User: How does this minibinder sit on its target, a DUF3768 domain-containing protein from Sphingomonadales?

Target: MTIPAIERIARLNDRCRQGLDPNARIMVTRNCLARLTGDDVGIAEVLAQAELLAAVRRYAFKPGDGPERDFGGFDLKGERIFFKIDYYDLALEFGSDDPSDASITRRVLTVMLAEDY

Starting design: SRRRRIALIRQAANVIGERFDDEEEKRAFKAIMHALLDELAANPDGDPDELVSRFAAKGAGLSPRFRQVLADNLSEAVIFANNLIVPGEPDR

This is the structural model for those sequences.
């Protein structure tokens, strides 16, 4: 195999970002949802989440971004949004021993307002 | 519950479908999303990548914008139905 470990990590992060990792957990912060939907939930929350995750899926990394493609930022409805991917063991207790190994890694994608970061 | 999450996604799909101007696209979006949701209800262990690809193909021949909106919403439906999104939970 000739693919560097960093690029293998980045490809796993792309799958996570695109919703194709069944072991991942996706978190949208309370402040981010409230800013986009107000304080009520239900259909408005589902629509806001769909819009946020669509923007995350379409995010275009730039040459200055990290080689792992684990962090990005974009504007949505006048708000500055950040997303990041963190690597944990399967129990979500400690950091992963090898983020390039999906069989022992649980990814957590967090979508937040820039002010939450 | 899974059943409640699928019901919410079904309602959201109807709202999003009505946002297309073209009547064929309105009908197609809702029909494709409802078919995915019916399969998600019946088969909770389906492969997300396979489901999204198969149902997205049903939008072939419609506008590029339709196909993009459809693909995004198919992916989101699978994520939300399978409880992969944890909205507000870290702070509540």
């Amino acid at each position: 195999m000739t693919i560097p470990a960093i690029e293998r990590i980045a490809r796993l992060n792309d799958r996570c970002r695109q919703g194709l990792d069944p072991n991942a957990r996706i978190m949208v912060t309370r402040n981010c949802l409230a800013r986009l939907t107000g304080d009520d939930v239900g259909i408005a929350e589902v629509l806001a989440q769909a819009e946020l995750l669509a923007a995350v899926r379409r995010y275009a990394f730039k040459p200055g971004d990290g080689p792992e493609r684990d962090f990005g930022g974009f504007d949505l409805k006048g708000e500055r949004i950040f997303f990041k991917i963190d690597y944990y063991d399967l129990a979500l207790e400690f950091g992963s021993d090898d983020p390039s190994d999906a069989s022992i890694t649980r990814r957590v994608l967090t979508v937040m307002l820039a002010e939450d970061y | 519950s899974r059943r409640r999450r699928i019901a919410l996604i079904r309602q959201a799909a109807n709202v999003i479908g009505e946002r297309f101007d073209d009547e064929e696209e309105k009908r197609a979006f809702k029909a494709i999303m409802h078919a995915l949701l019916d399969e998600l209800a019946a088969n909770p262990d389906g492969d997300p990548d396979e489901l999204v690809s198969r149902f997205a193909a049903k939008g072939a021949g419609l506008s590029p914008r339709f196909r993009q909106v459809l693909a995004d919403n198919l992916s989101e439906a699978v994520i939300f139905a399978n409880n992969l999104i944890v909205p507000g939970e870290p702070d509540r």

Model: All structures and binding outcomes here are computed, not measured. The binder's first helix rests against a hydrophobic patch formed by target Ile43, Val46 and Leu47. Its fourth helix runs past target Ala50, Leu53, Arg57 and Arg58, its third reaches Arg15 and Leu20, and its tail loop pairs backbones with target Ile26.

User: What does changing binder proline 90 to histidine do?

Model: Pro90, in the tail, has no lasting target contact. The mutant scores level with the start, which remains the parent sequence. The histidine cannot be placed reliably.

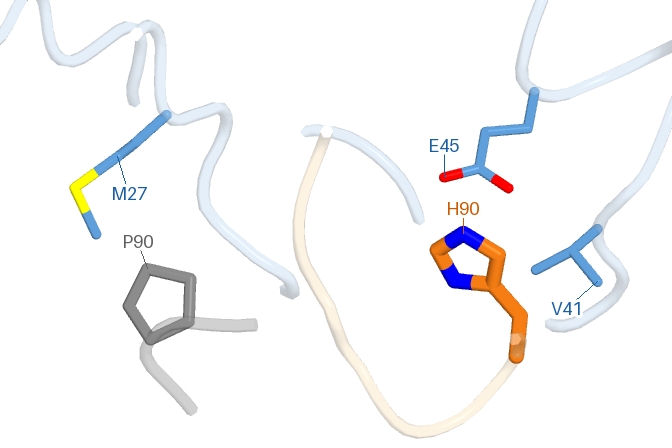
Proline 90 to histidine, overlaid on the parent pose near target Met27, Val41 and Glu45, with the old side chain gray, the new one orange and target residues blue. Each close-up shows one of several predicted models, with close polar atoms joined by dashes; only those that persist from model to model count as bonds in the text.

User: And glycine 88 to tryptophan?

Model: This tail glycine only grazes target Val28 and Arg30. Predicted affinity is essentially unchanged. The modelled pose is uncertain, leaving no evidence that the large ring finds a pocket.

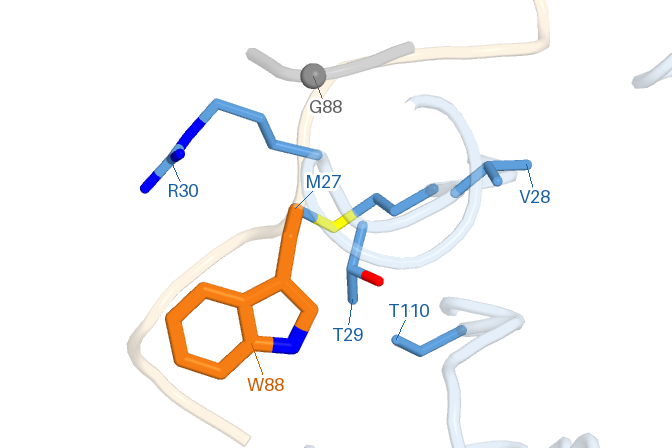
Glycine 88 to tryptophan, overlaid on the parent pose near target Val28 and Arg30.

User: What about alanine 12 to isoleucine?

Model: Ala12, in the first helix, nestles against target Val46 and Leu47. The mutant underperforms in silico. No dependable pose emerges, but a branched side chain may crowd this close contact.

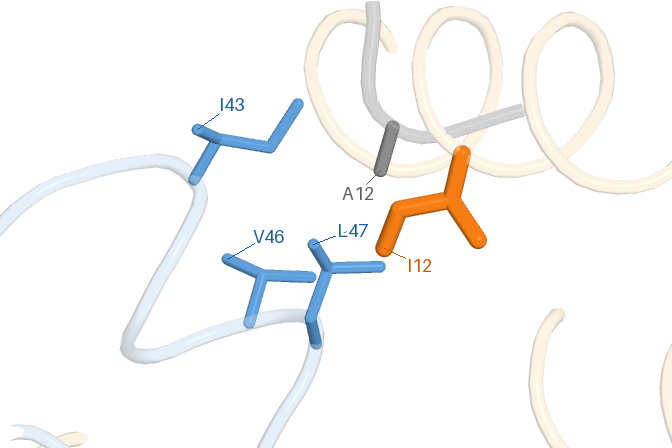
Alanine 12 to isoleucine, beside target Ile43, Val46 and Leu47.

User: And alanine 12 to phenylalanine?

Model: Replacing the same methyl group against target Val46 and Leu47 gives a predicted loss. The ring's placement is unclear, though both substitutions suggest there is little room. Ala12 stays.

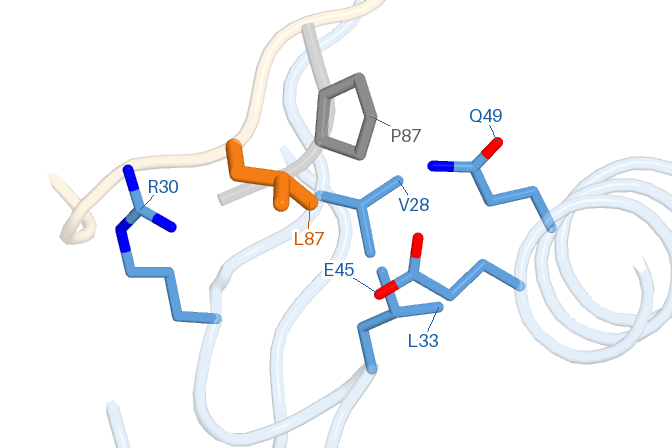
Proline 87 to leucine, near target Val28, Leu33 and Gln49.

User: Taking proline 87 to leucine on its own, how does it compare?

Model: Pro87, in the tail, brushes target Val28, Leu33 and Gln49. The change is computed to be neutral, and the leucine has no well-defined position. Like the phenylalanine at binder position 12, it is not carried forward.

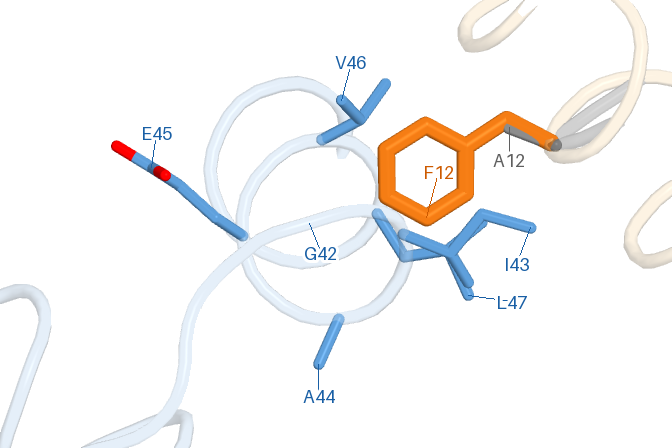
Alanine 12 to phenylalanine, overlaid on the parent pose near target Ile43, Val46 and Leu47.

User: How does serine 75 to glutamine fare?

Model: Ser75, in the fourth helix, lightly touches target Gln18 and Arg57. The mutant scores about even with the parent sequence, and its pose is too uncertain to assign contacts.

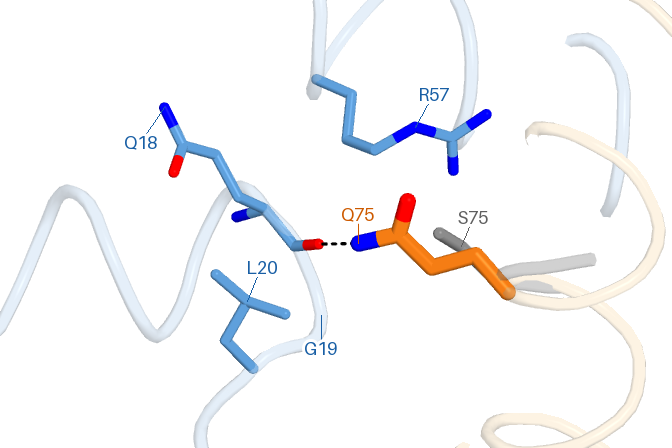
Serine 75 to glutamine, near target Gln18 and Arg57.

User: What about phenylalanine 80 to isoleucine?

Model: Phe80, in the fourth helix, leans on target Val46. The change brings a large predicted gain, and this mutant becomes the parent sequence. Ile80 meets target Gln49 and Ala50 as the binder shifts. Binder Glu76 reaches target Ala54, Ile79 reaches Leu53, and Asn83 hydrogen-bonds to the Ala24 backbone, while binder Ile85 loses its packing against Ile26. The smaller side chain probably lets the helix settle more snugly.

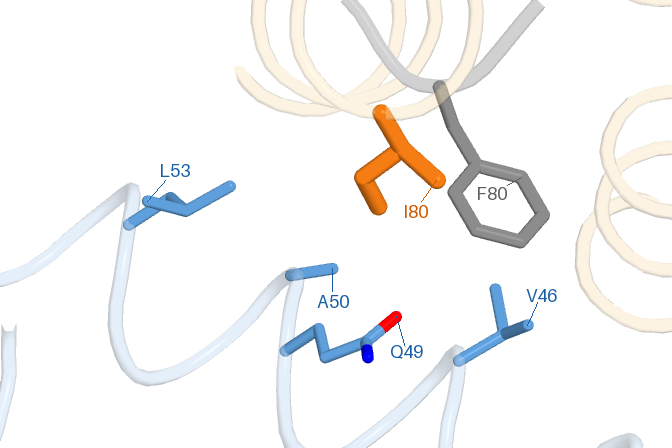
Phenylalanine 80 to isoleucine, among target Val46, Gln49, Ala50 and Leu53.

User: And valine 52 to glutamine?

Model: Val52, in the third helix, makes no consistent target contact. Predicted affinity increases, and the change is kept. Gln52 hydrogen-bonds to the backbone of target Gln18 and Gly19, suggesting that its longer, polar side chain anchors an exposed stretch. Binder Pro48 and Ser75 also engage target Leu20 and Gln18, respectively, though binder Ile80 and Leu84 give up some packing.

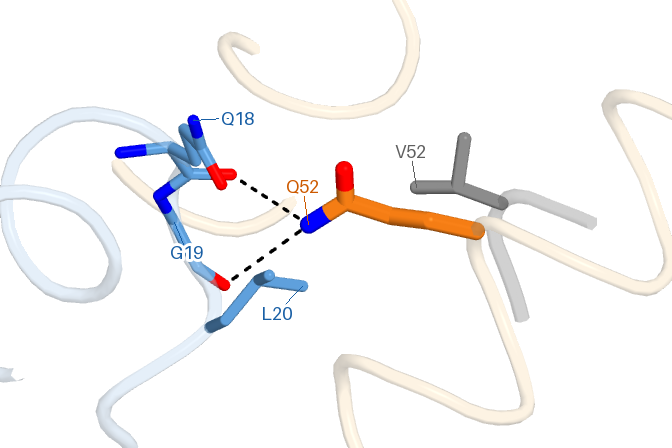
Valine 52 to glutamine, beside target Gln18, Gly19 and Leu20.

User: What happens with aspartate 72 to glutamine?

Model: Asp72, in the fourth helix, touches target Ala54 and forms salt bridges with Arg57 and Arg58. The mutant scores far below the parent sequence. Gln72 keeps the Ala54 contact and bonds to Arg57 through its own backbone, but both salt bridges vanish, as does the one between binder Asp49 and target Arg15. Losing the negative charge is the likely cause.

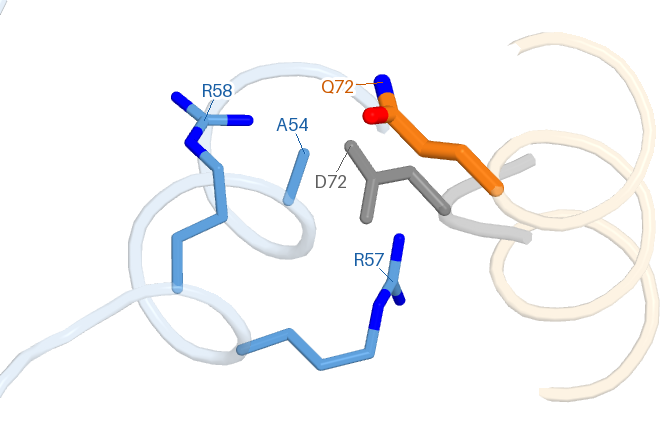
Aspartate 72 to glutamine, facing target Ala54, Arg57 and Arg58.

User: And proline 48 to glutamine?

Model: Pro48, in the third helix, lies against target Leu20 and Pro22. The predicted loss is large. Gln48 finds no stable partner, the binder shifts, and its Asp49 and Gln52 lose contacts with that target loop. The compact, nonpolar ring seems to help seat this region.

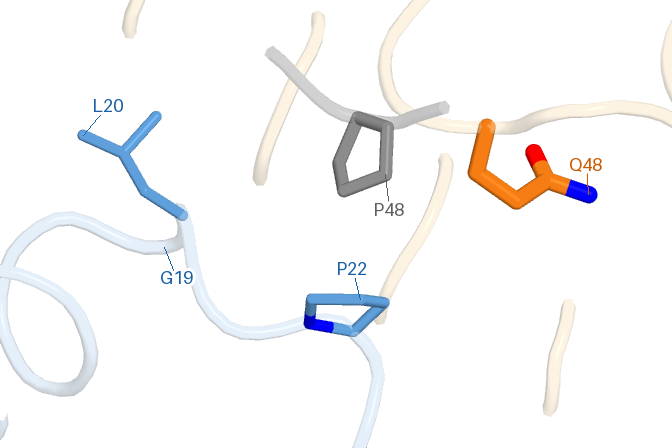
Proline 48 to glutamine, near target Leu20 and Pro22.

User: How about glutamate 76 to alanine?

Model: Glu76, in the fourth helix, contacts target Ala50 and Ala54 and hydrogen-bonds to the latter's backbone. The mutant strongly outperforms in silico and becomes the parent sequence. Ala76 fits against target Ala50 and Leu53, while binder Ala12, Asp72 and Ile80 add packing. A methyl group presumably suits this nonpolar face better than a long, charged side chain that is costly to bury.

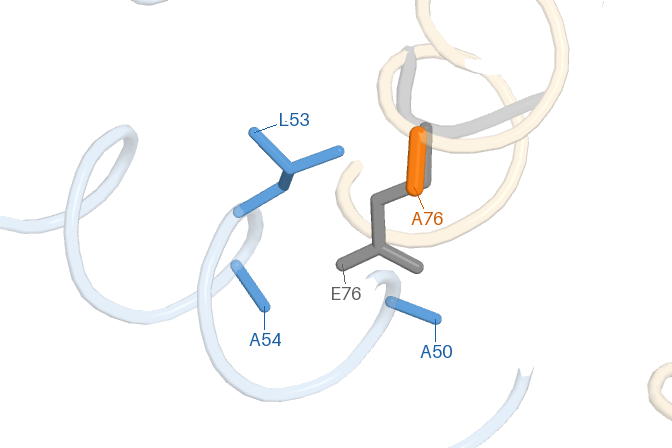
Glutamate 76 to alanine, against target Ala50, Leu53 and Ala54.

User: What does serine 75 to arginine do?

Model: Ser75 now hydrogen-bonds to the backbone of target Gln18. The change is computed to be unfavorable. Arg75 keeps that bond and adds contact with target Gly19, Leu20 and Arg57, but binder Gln52 loses its bond to Gln18 and the first helix loses some packing. Crowding, or repulsion from Arg57, may outweigh the additions.

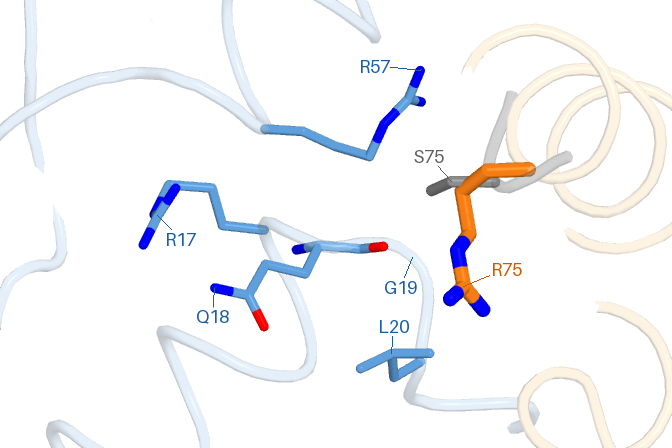
Serine 75 to arginine, near target Gln18, Gly19, Leu20 and Arg57.

User: And aspartate 49 to glutamate?

Model: Asp49, in the third helix, forms a salt bridge with target Arg15 and touches Leu20. Predicted affinity holds steady, so aspartate stays. Glu49 makes the same contacts, suggesting either acid serves.

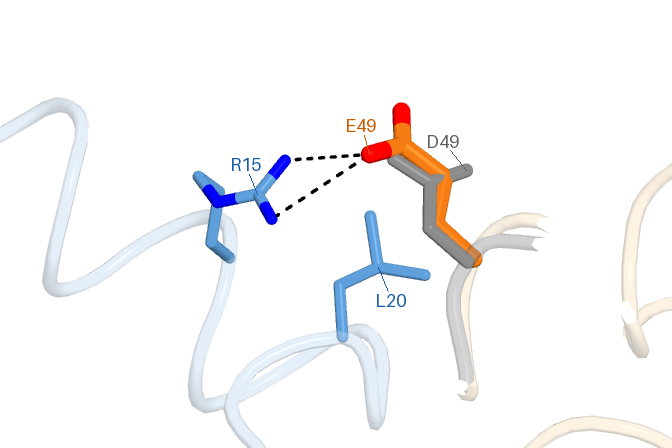
Aspartate 49 to glutamate, beside target Arg15 and Leu20.

User: What about glutamine 11 to valine?

Model: Gln11, in the first helix, rests on target Ile43. There is no clear predicted gain or loss. Val11 keeps that contact and binder Leu8 joins it, to no evident benefit.

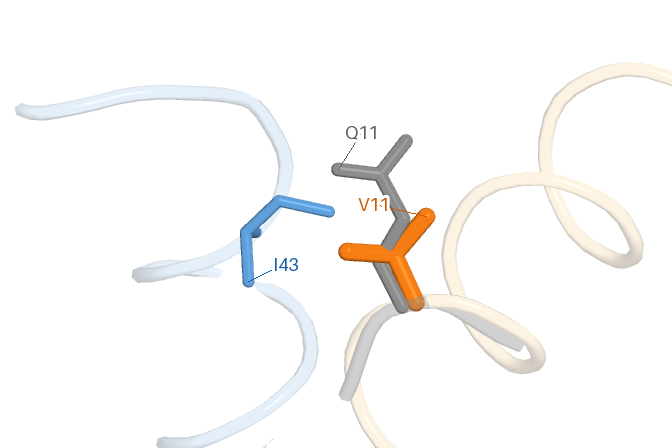
Glutamine 11 to valine, next to target Ile43.

User: And isoleucine 85 to glutamine?

Model: Ile85, in the tail, touches target Arg25 and pairs backbones with Ile26. The mutant roughly ties the parent sequence in silico. Gln85 retains both interactions and also reaches target Met27. The backbone pairing probably matters more than the side chain.

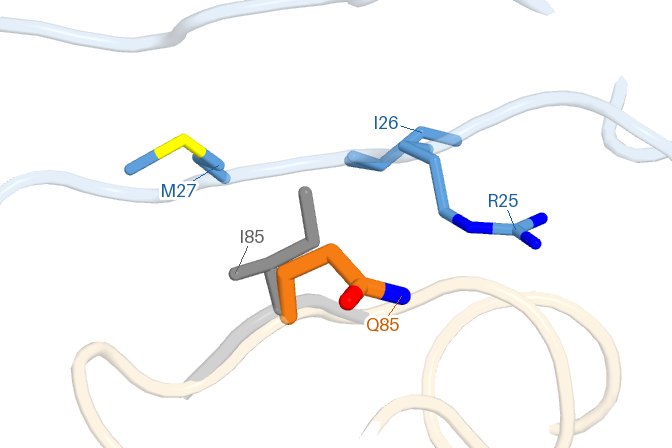
Isoleucine 85 to glutamine, along target Arg25, Ile26 and Met27.

User: How does alanine 71 to valine compare?

Model: Ala71, in the fourth helix, just skims target Arg57. The change is computed to be neutral. Val71 remains similarly peripheral, which may explain why, although binder Gln68 loses contact with target Arg58.

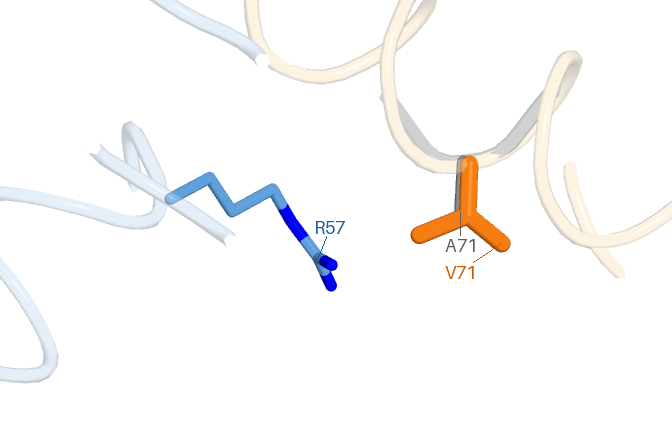
Alanine 71 to valine, near target Arg57.

User: And glutamine 11 to glutamate?

Model: Gln11 still sits against target Ile43 in the parent sequence, and the mutant scores about the same. Glu11 preserves the contact, as valine does, so the position appears tolerant.

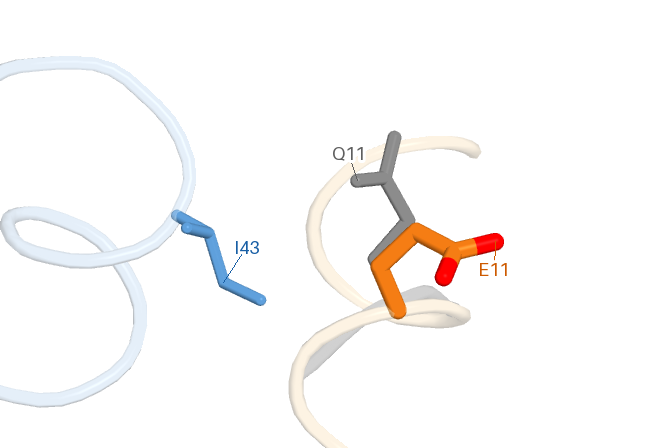
Glutamine 11 to glutamate, next to target Ile43.

User: Which design comes out best overall?

Model: The one combining phenylalanine 80 to isoleucine, valine 52 to glutamine and glutamate 76 to alanine. It scores far above the start, and its interface is predicted with confidence.

Final design: SRRRRIALIRQAANVIGERFDDEEEKRAFKAIMHALLDELAANPDGDPDELQSRFAAKGAGLSPRFRQVLADNLSAAVIIANNLIVPGEPDR

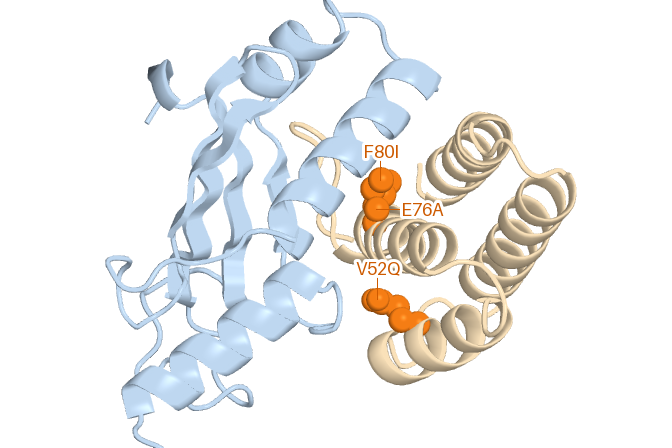
The final complex, with the target pale blue, the binder pale orange and side chains that differ from the start as orange spheres.

User: So what does this target want from a binder?

Model: The predictions favor compact, nonpolar side chains against the target's helical face: binder Ala12 at target Val46 and Leu47, and binder Ala76 and Ile80 around target Gln49, Ala50 and Leu53. They favor acids opposite its arginines, with binder Asp72 at Arg57 and Arg58 and either acid at binder position 49 for Arg15. Along target Gln18 to Pro22, they favor packing from binder Pro48 and hydrogen bonds to the target backbone from Gln52 and Ser75. The binder's tail pairs with target Ile26, but the side-chain changes tried there make little computed difference.

The predictions argue against bulk at binder position 12, phenylalanine at 80, glutamate at 76, arginine at 75, and glutamine in place of Pro48 or Asp72.